# Mutating a minibinder against a PIN domain-containing protein from Campylobacterota

Target sequence: MVIDTDTMSYYLRGVESVKEHFIKHQNELASTTINYAEIIYGLTKRDNKKYLPKVEMIFENIKIYDFDKKSATVFATLKVEMQTKGIIVADMDLMIASIAIANGEKIISNNIKHFSKIEKLDVESWVRNV

Starting binder sequence: QSPFEIALRLMDALQAAIAAAFAAAAGLGGDYTEDSFFSSDPSSIRRISRGDDSEEALELYERFSELFEEFARLLRRWLRRERRRQRRRQ

Backbone model:
Amino acid sequence: MVIDTDTMSYYLRGVESVKEHFIKHQNELASTTINYAEIIYGLTKRDNKKYLPKVEMIFENIKIYDFDKKSATVFATLKVEMQTKGIIVADMDLMIASIAIANGEKIISNNIKHFSKIEKLDVESWVRNV
Amino acid sequence: QSPFEIALRLMDALQAAIAAAFAAAAGLGGDYTEDSFFSSDPSSIRRISRGDDSEEALELYERFSELFEEFARLLRRWLRRERRRQRRRQ
């Protein structure tokens, strides 16, 4: 399962439901280099150095998928399909989705509204909405 | 229990303990959480602690943040050694 940036951020902040899911699924955790870029950007922008060693510890011990040729082919096809349907999804979200599809992974995210528009993608949330 | 699971559980426990210790030391009310501590910036700490103790609360925030960073670096190094040991046994 690919952990999206928002869910990783909730884990880092100690959100209880996310912490329990991380432990339960610790052998199935994955992320992408796109998610890593977003997390490092967020930490760098806020000058929030206290989390950096924890982020690096996690990313060194889970599966990390690159945006490779296979994922890029999925992305190109999917972007044309979204444009044909008049559906707007940010390119970075589409890249993350394409990586997950290319590798047979579901995405763990709270961005259900955007990811649910992608038929080939299995999306789940670990955070309850109130 | 894998080395990675142990590290996750230890980080989670330290994070919670630091937040609780900070809340107690800064005189903050019962629902102050680890999310509150690790999300806060210095301006938030001044607002929460109010009065003569705000500078002490900021100092504790910095010291506990340093402890958190250091422990994470230690666990990261330990996990790297554990992965090397596991590969050699295969």

The site on this PIN domain-containing protein was largely helical. Helix 1 of the 90-residue binder lay against target Y11, K19, I23 and Q26, and helix 2 reached target R13, K50 and Y51. Helix 4 followed the target from K49 to N61. All structures and effects on binding are estimates from computation, and none was measured.

## Helices 1, 2 and 4 around target K19 and K50

Round 1 examined E5D, D12T, F38V and S40R, and the predicted result was much weaker binding. The variant could not be placed reliably on the target. Binder E5 had touched target I23 and Q26, D12 had hydrogen-bonded to target Y11, and F38 had rested against target K50 and Y51, while S40 only grazed K50. Shortening three contact residues and adding an arginine near a lysine could each have been costly, but the effects could not be separated.

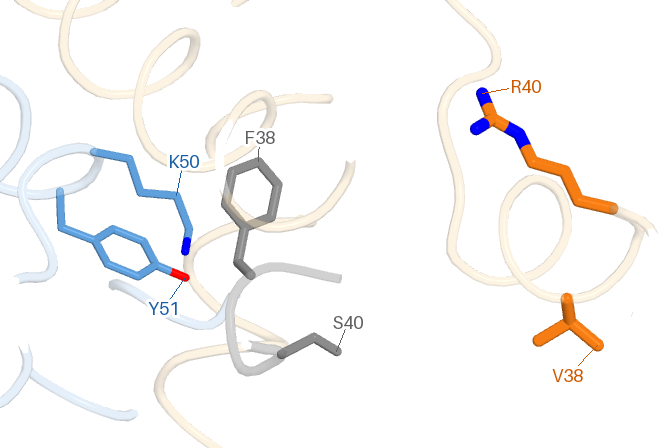
F38V and S40R near target K50 and Y51, with the variant laid onto the earlier pose, old side chains in gray, new ones in orange and target residues in blue. These views use one predicted model apiece and draw its polar contacts as dashes; the text follows the consensus of the predictions, so the two can differ.

Y61F with S65A, in round 2, gave a far worse predicted binder. Both mutations removed a hydroxyl from helix 4 beside target K50. Binder A65 still touched the lysine, but F61 lost the tyrosine's hydrogen bond to it. Binder F38 also lost its packing against K50, and E34 its salt bridge to target K19. The tyrosine hydroxyl may have helped position K50, although S65A could share the blame.

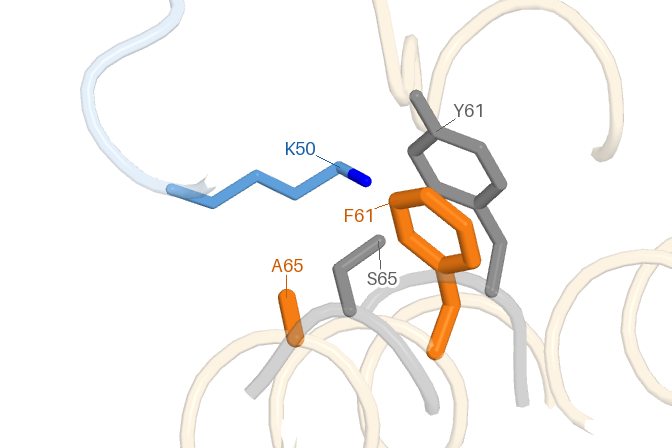
S65A and Y61F beside target K50.

The prediction for round 3, which combined L8M, F38Y, F68M and R76Q, was in short much worse. No dependable pose emerged. Binder L8 had contacted target Y11 and I23, F38 and F68 had both met target K50 and Y51, and R76 had paired with target E60. With all three contacting helices altered, no single cause could be identified.

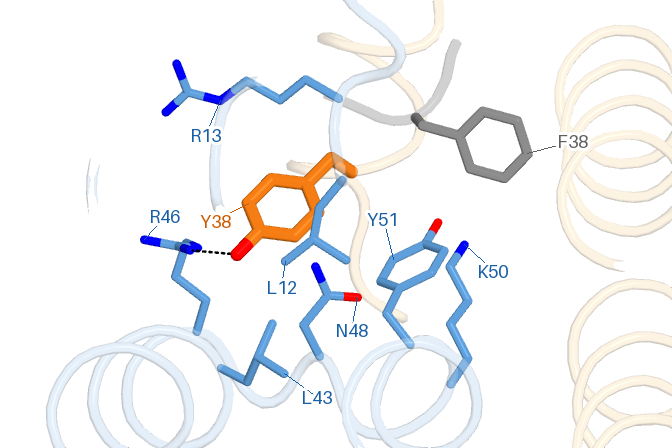
F38Y among target L12, R13, L43, R46, N48, K50 and Y51.

When D12Q and S39G were made in round 4, predicted affinity fell sharply. The binder's position was again uncertain. Binder D12 had lain against target Y11 and K19, whereas S39 had only brushed target R13 and Y51. Removing a negative charge near K19 may have hurt, and glycine may have loosened helix 2.

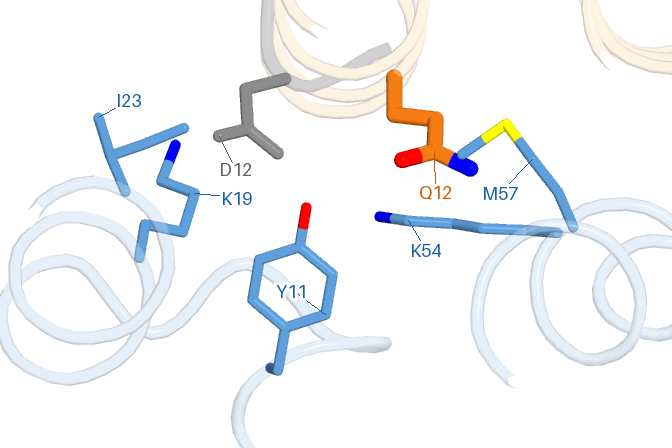
D12Q, laid onto the earlier pose, near target Y11, K19 and I23.

Round 5 tested S39D, E69N and R80K, and predicted binding was essentially unchanged. Binder D39 gained a salt bridge to target R46 and contact with R13. On helix 4, N69 still met target K50 and P53 but no longer K49, and K80 lost the arginine's salt bridge to target E60. Gains and losses may have cancelled, and the starting design remained the best design so far.

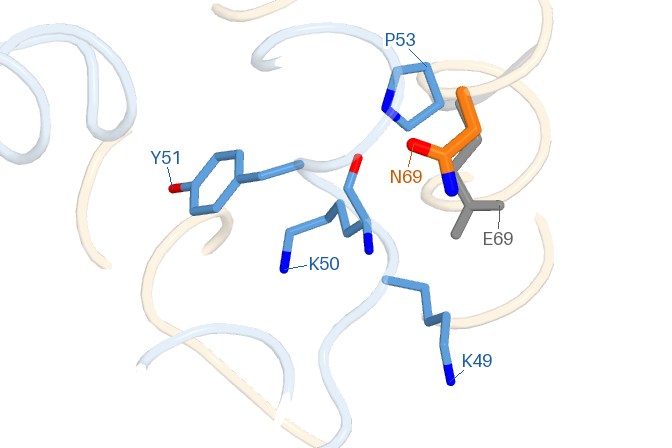
E69N beside target K49, K50, Y51 and P53.

## Helix 1 and target K54 and M57

Q15E with A16R, in round 6, gave a better predicted binder. Binder Q15 had hydrogen-bonded to target K54 and the backbone of target L12, whereas E15 formed salt bridges with both K19 and K54. Binder R16 reached target E16 for a salt bridge where alanine had made no lasting contact, though it also came near the like-charged K19. Binder D12 exchanged its hydrogen bond to target Y11 for a salt bridge to K19, which E34 released. Better charge matching probably explained the gain, and both mutations were carried forward.

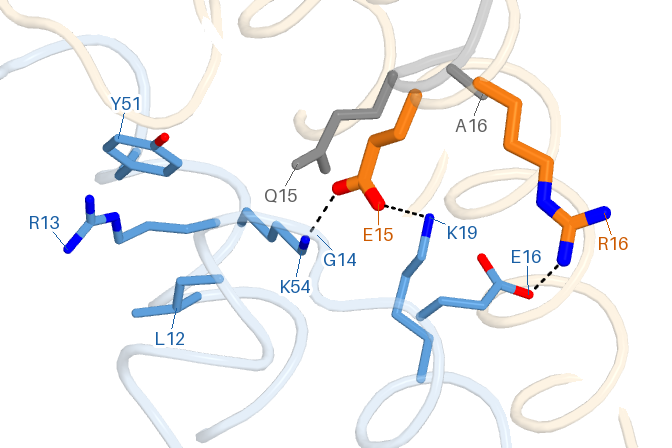
Q15E and A16R near target L12, E16, K19 and K54.

For M11I, L79Y and R83T in round 7, the predicted verdict was far worse. The complex had no trustworthy arrangement. Binder M11 and L79 had both rested on target M57, and R83 had hydrogen-bonded to target N61. A branched isoleucine or bulky tyrosine may have fitted poorly around M57, and threonine was probably too short to reach N61.

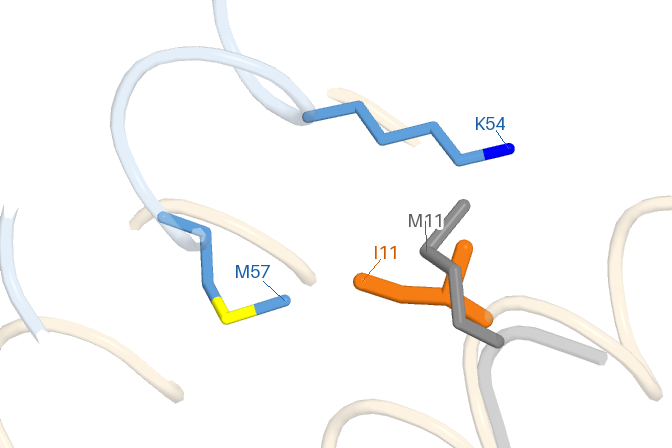
M11I beside target K54 and M57.

## Helix 4 along target K50 to E60

With S39D, F68H and E69M in round 8, predicted affinity was preserved. Binder H68 retained the phenylalanine's contacts with target Y51 and K54 and hydrogen-bonded to the backbone of K50. Binder M69 met target K50 and P53 just as glutamate had. This time D39, like the serine before it, only grazed target R13.

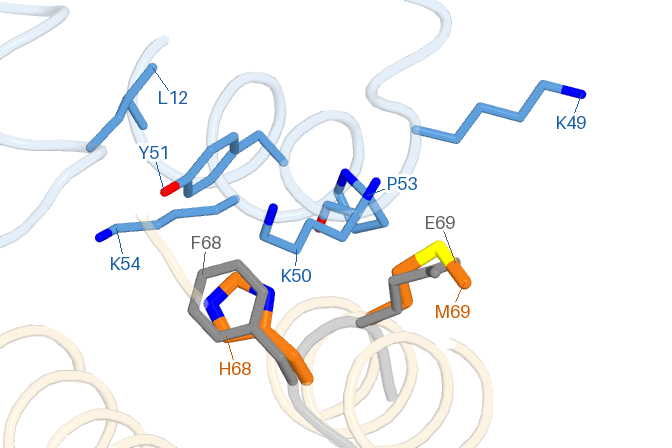
F68H and E69M near target K50, Y51, P53 and K54.

Round 9 examined F68H and E69M alone, and the prediction was again little change. Here binder H68 contacted only target K54, while M69 stayed against K50 and P53. Comparison with round 8 suggested that S39D added little in this setting, and that position 69 did not need a charge. Neither variant was retained.

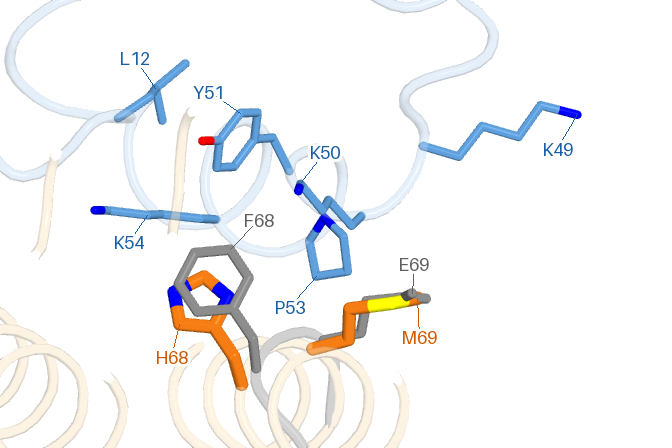
E69M and F68H near target K49, K50, P53 and K54.

R76K with R83K, in round 10, produced no appreciable change in predicted binding. Binder K76 lost the salt bridge to target E60 but still lay along E56, M57 and E60. Binder K83 hydrogen-bonded to the E60 backbone in place of target N61. A long side chain at position 76 may therefore have mattered more than that salt bridge. The round 6 variant remained the best design so far.

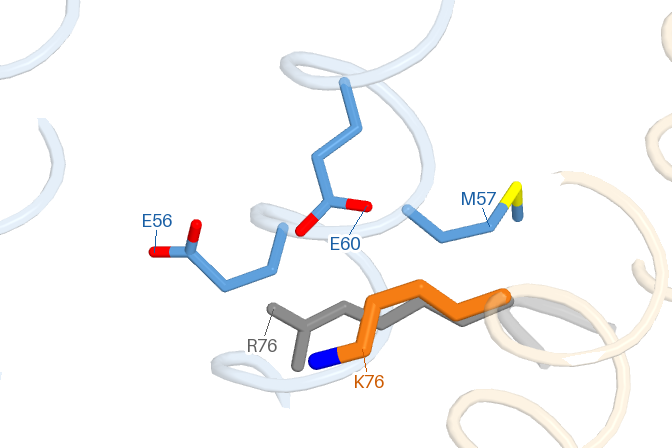
R76K beside target E56, M57 and E60.

## Helix 2, target R13 and the neighbouring K50 and Y51

In a word, the prediction for D31R, E34Q and S39D in round 11 was better. Binder Q34 lay against target R13 and G14 and hydrogen-bonded to K19, where E34 had made no consistent contact. Binder D39 formed salt bridges with both target R13 and R46, while position 31 stayed out of contact. Binder E15 also lost its bridge to K19 and gained a hydrogen bond to target Y51. Since S39D had appeared in two neutral variants, any benefit from it probably depended on the accompanying mutations. All three were carried forward.

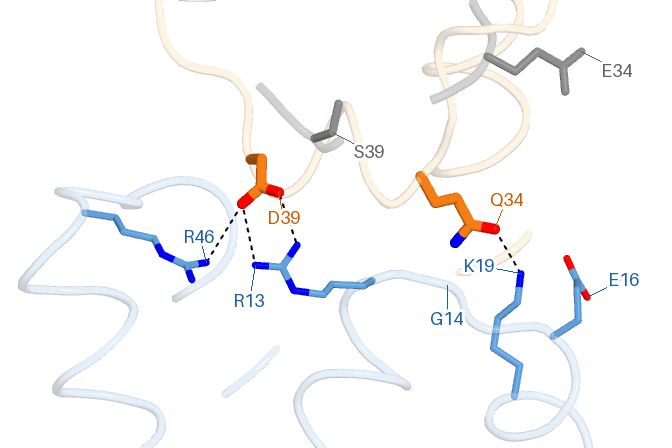
E34Q and S39D near target R13, G14, K19 and R46, with the old binder laid onto the new pose.

Where F37W, F38M and F68H were made in round 12, predicted affinity declined. Binder F38 had nestled among target L12, R13, L43, R46 and Y51, and methionine kept only R13 and Y51. Binder W37 lost contact with target Y51, and H68 touched only K54. Because F68H had been tolerated earlier, the two helix 2 mutations were the likelier cause, and they were discarded.

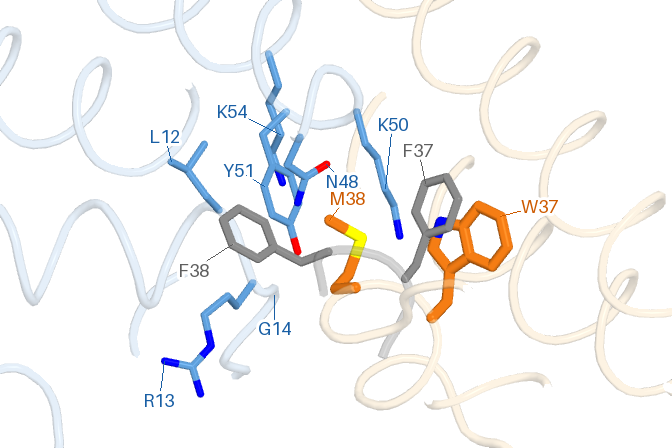
F38M and F37W near target L12, R13, N48, K50 and Y51.

Round 13 tested S2T, Y32F, D35A and F68H, and the predicted result was stronger binding. Binder T2 kept the hydrogen bond to target Q26 and added packing against it. Binder A35 gave up a salt bridge to target R13 but preserved their backbone hydrogen bond, and position 32 remained out of contact. Binder H68 again hydrogen-bonded to the target K50 backbone, while R16 lost its bridge to target E16. The contacts did not clearly explain the gain, as that histidine bond had also appeared in neutral round 8. All four mutations entered the best design so far.

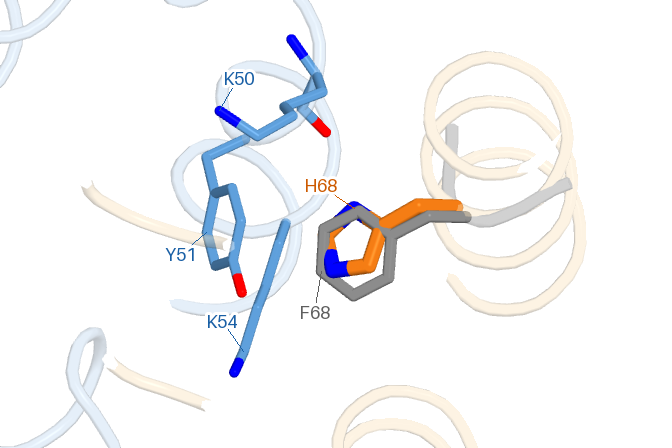
F68H beside target K50, Y51 and K54.

## The target surface from R13 to E60

E59A, Y61F, E69M and R76A, in round 14, gave a worse predicted binder. Binder F61 again lost the hydrogen bond to target K50. Binder A76 reached only target M57, giving up P53, E56 and the E60 salt bridge. Binder M69 lost target K49, and position 59 made no lasting contact in either form. Since E69M had been tolerated before, the losses at positions 61 and 76 seemed the more probable causes.

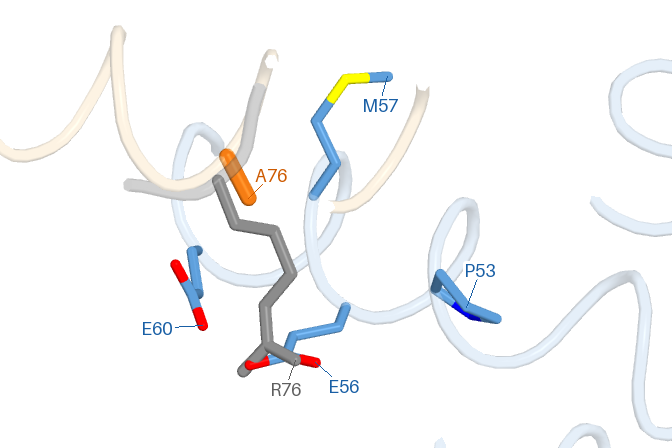
R76A near target P53, E56, M57 and E60.

The prediction for R9I, D39F, S40E and Y61W in round 15 could be summed up as much worse. Binder I9 still met target I23, but F39 replaced two salt bridges with simple contact against target R13. Binder E40 and W61 each lost a hydrogen bond to target K50 and scarcely reached it. Losing polar partners for three basic target residues plausibly accounted for the drop.

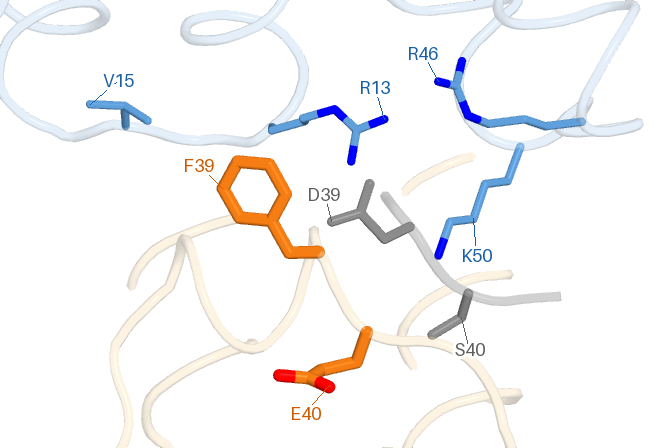
D39F and S40E near target R13, R46 and K50.

With L8V, A35E, D39W and A72W in round 16, predicted affinity dropped steeply. The shorter binder V8 no longer reached target F22. Binder E35 gained a salt bridge to target R13 but lost their backbone hydrogen bond, and W39 touched R13 and R46 without pairing with their charges. Binder W72 met the same target residues as alanine, P53 and K54, while nearby H68 lost K54, which may indicate crowding.

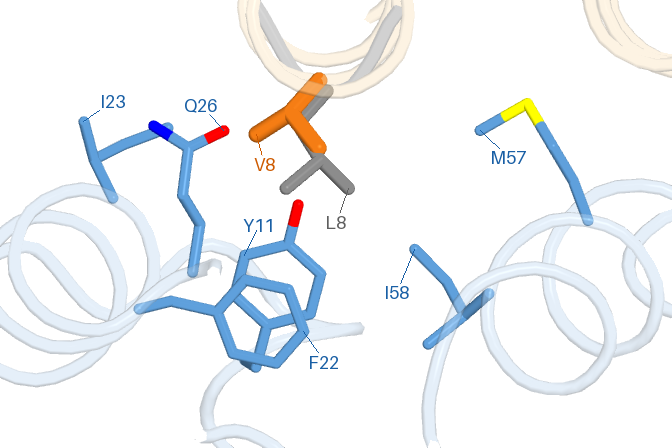
L8V among target Y11, F22 and I23.

## The complete interface

The round 13 variant was the best overall. It had a confidently modelled interface and was predicted to bind far better than the starting design. It carried S2T, Q15E, A16R, D31R, Y32F, E34Q, D35A, S39D and F68H.

Final binder sequence: QTPFEIALRLMDALERAIAAAFAAAAGLGGRFTQASFFDSDPSSIRRISRGDDSEEALELYERFSELHEEFARLLRRWLRRERRRQRRRQ

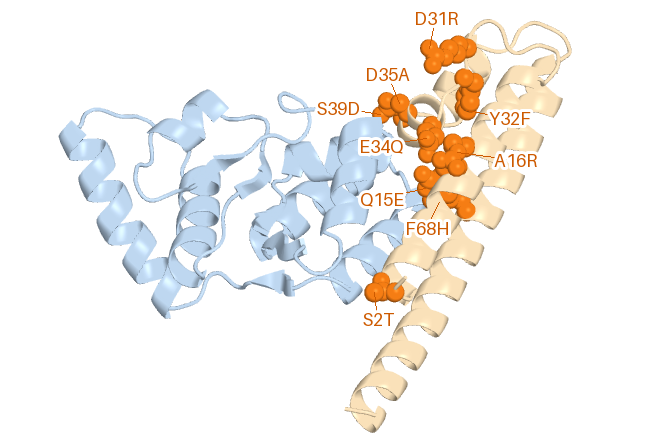
The final complex, with the target in pale blue, the binder in pale orange and side chains that differ from the start as orange spheres.

## What the target favors

Because mutations were made in groups, preferences at individual positions remain inferences. The predictions favored acidic binder residues opposite the target's basic ones: D12 at K19, E15 at K54 and, in the right setting, D39 at R13 and R46. They also favored hydrogen-bonding partners, with binder Q34 at target K19 and Y61 at target K50, and a small residue at position 35 whose backbone could pair with target R13.

Nonpolar contact was carried by binder F4 near target I58 and I62, L8 against Y11, F22 and I23, and M11, L75 and L79 around M57. Binder F37 met target K50 and Y51, and F38 fitted among L12, R13, L43 and Y51. Position 68 accepted phenylalanine or histidine, position 69 tolerated neutral replacements, and position 76 appeared to suit a long basic side chain.

The predictions argued against replacing binder D12, F38 or Y61, since every variant that did so fared worse. Shortened side chains at positions 8 and 76, and large aromatics at 39, 72 and 79, likewise appeared only in variants predicted to bind less well.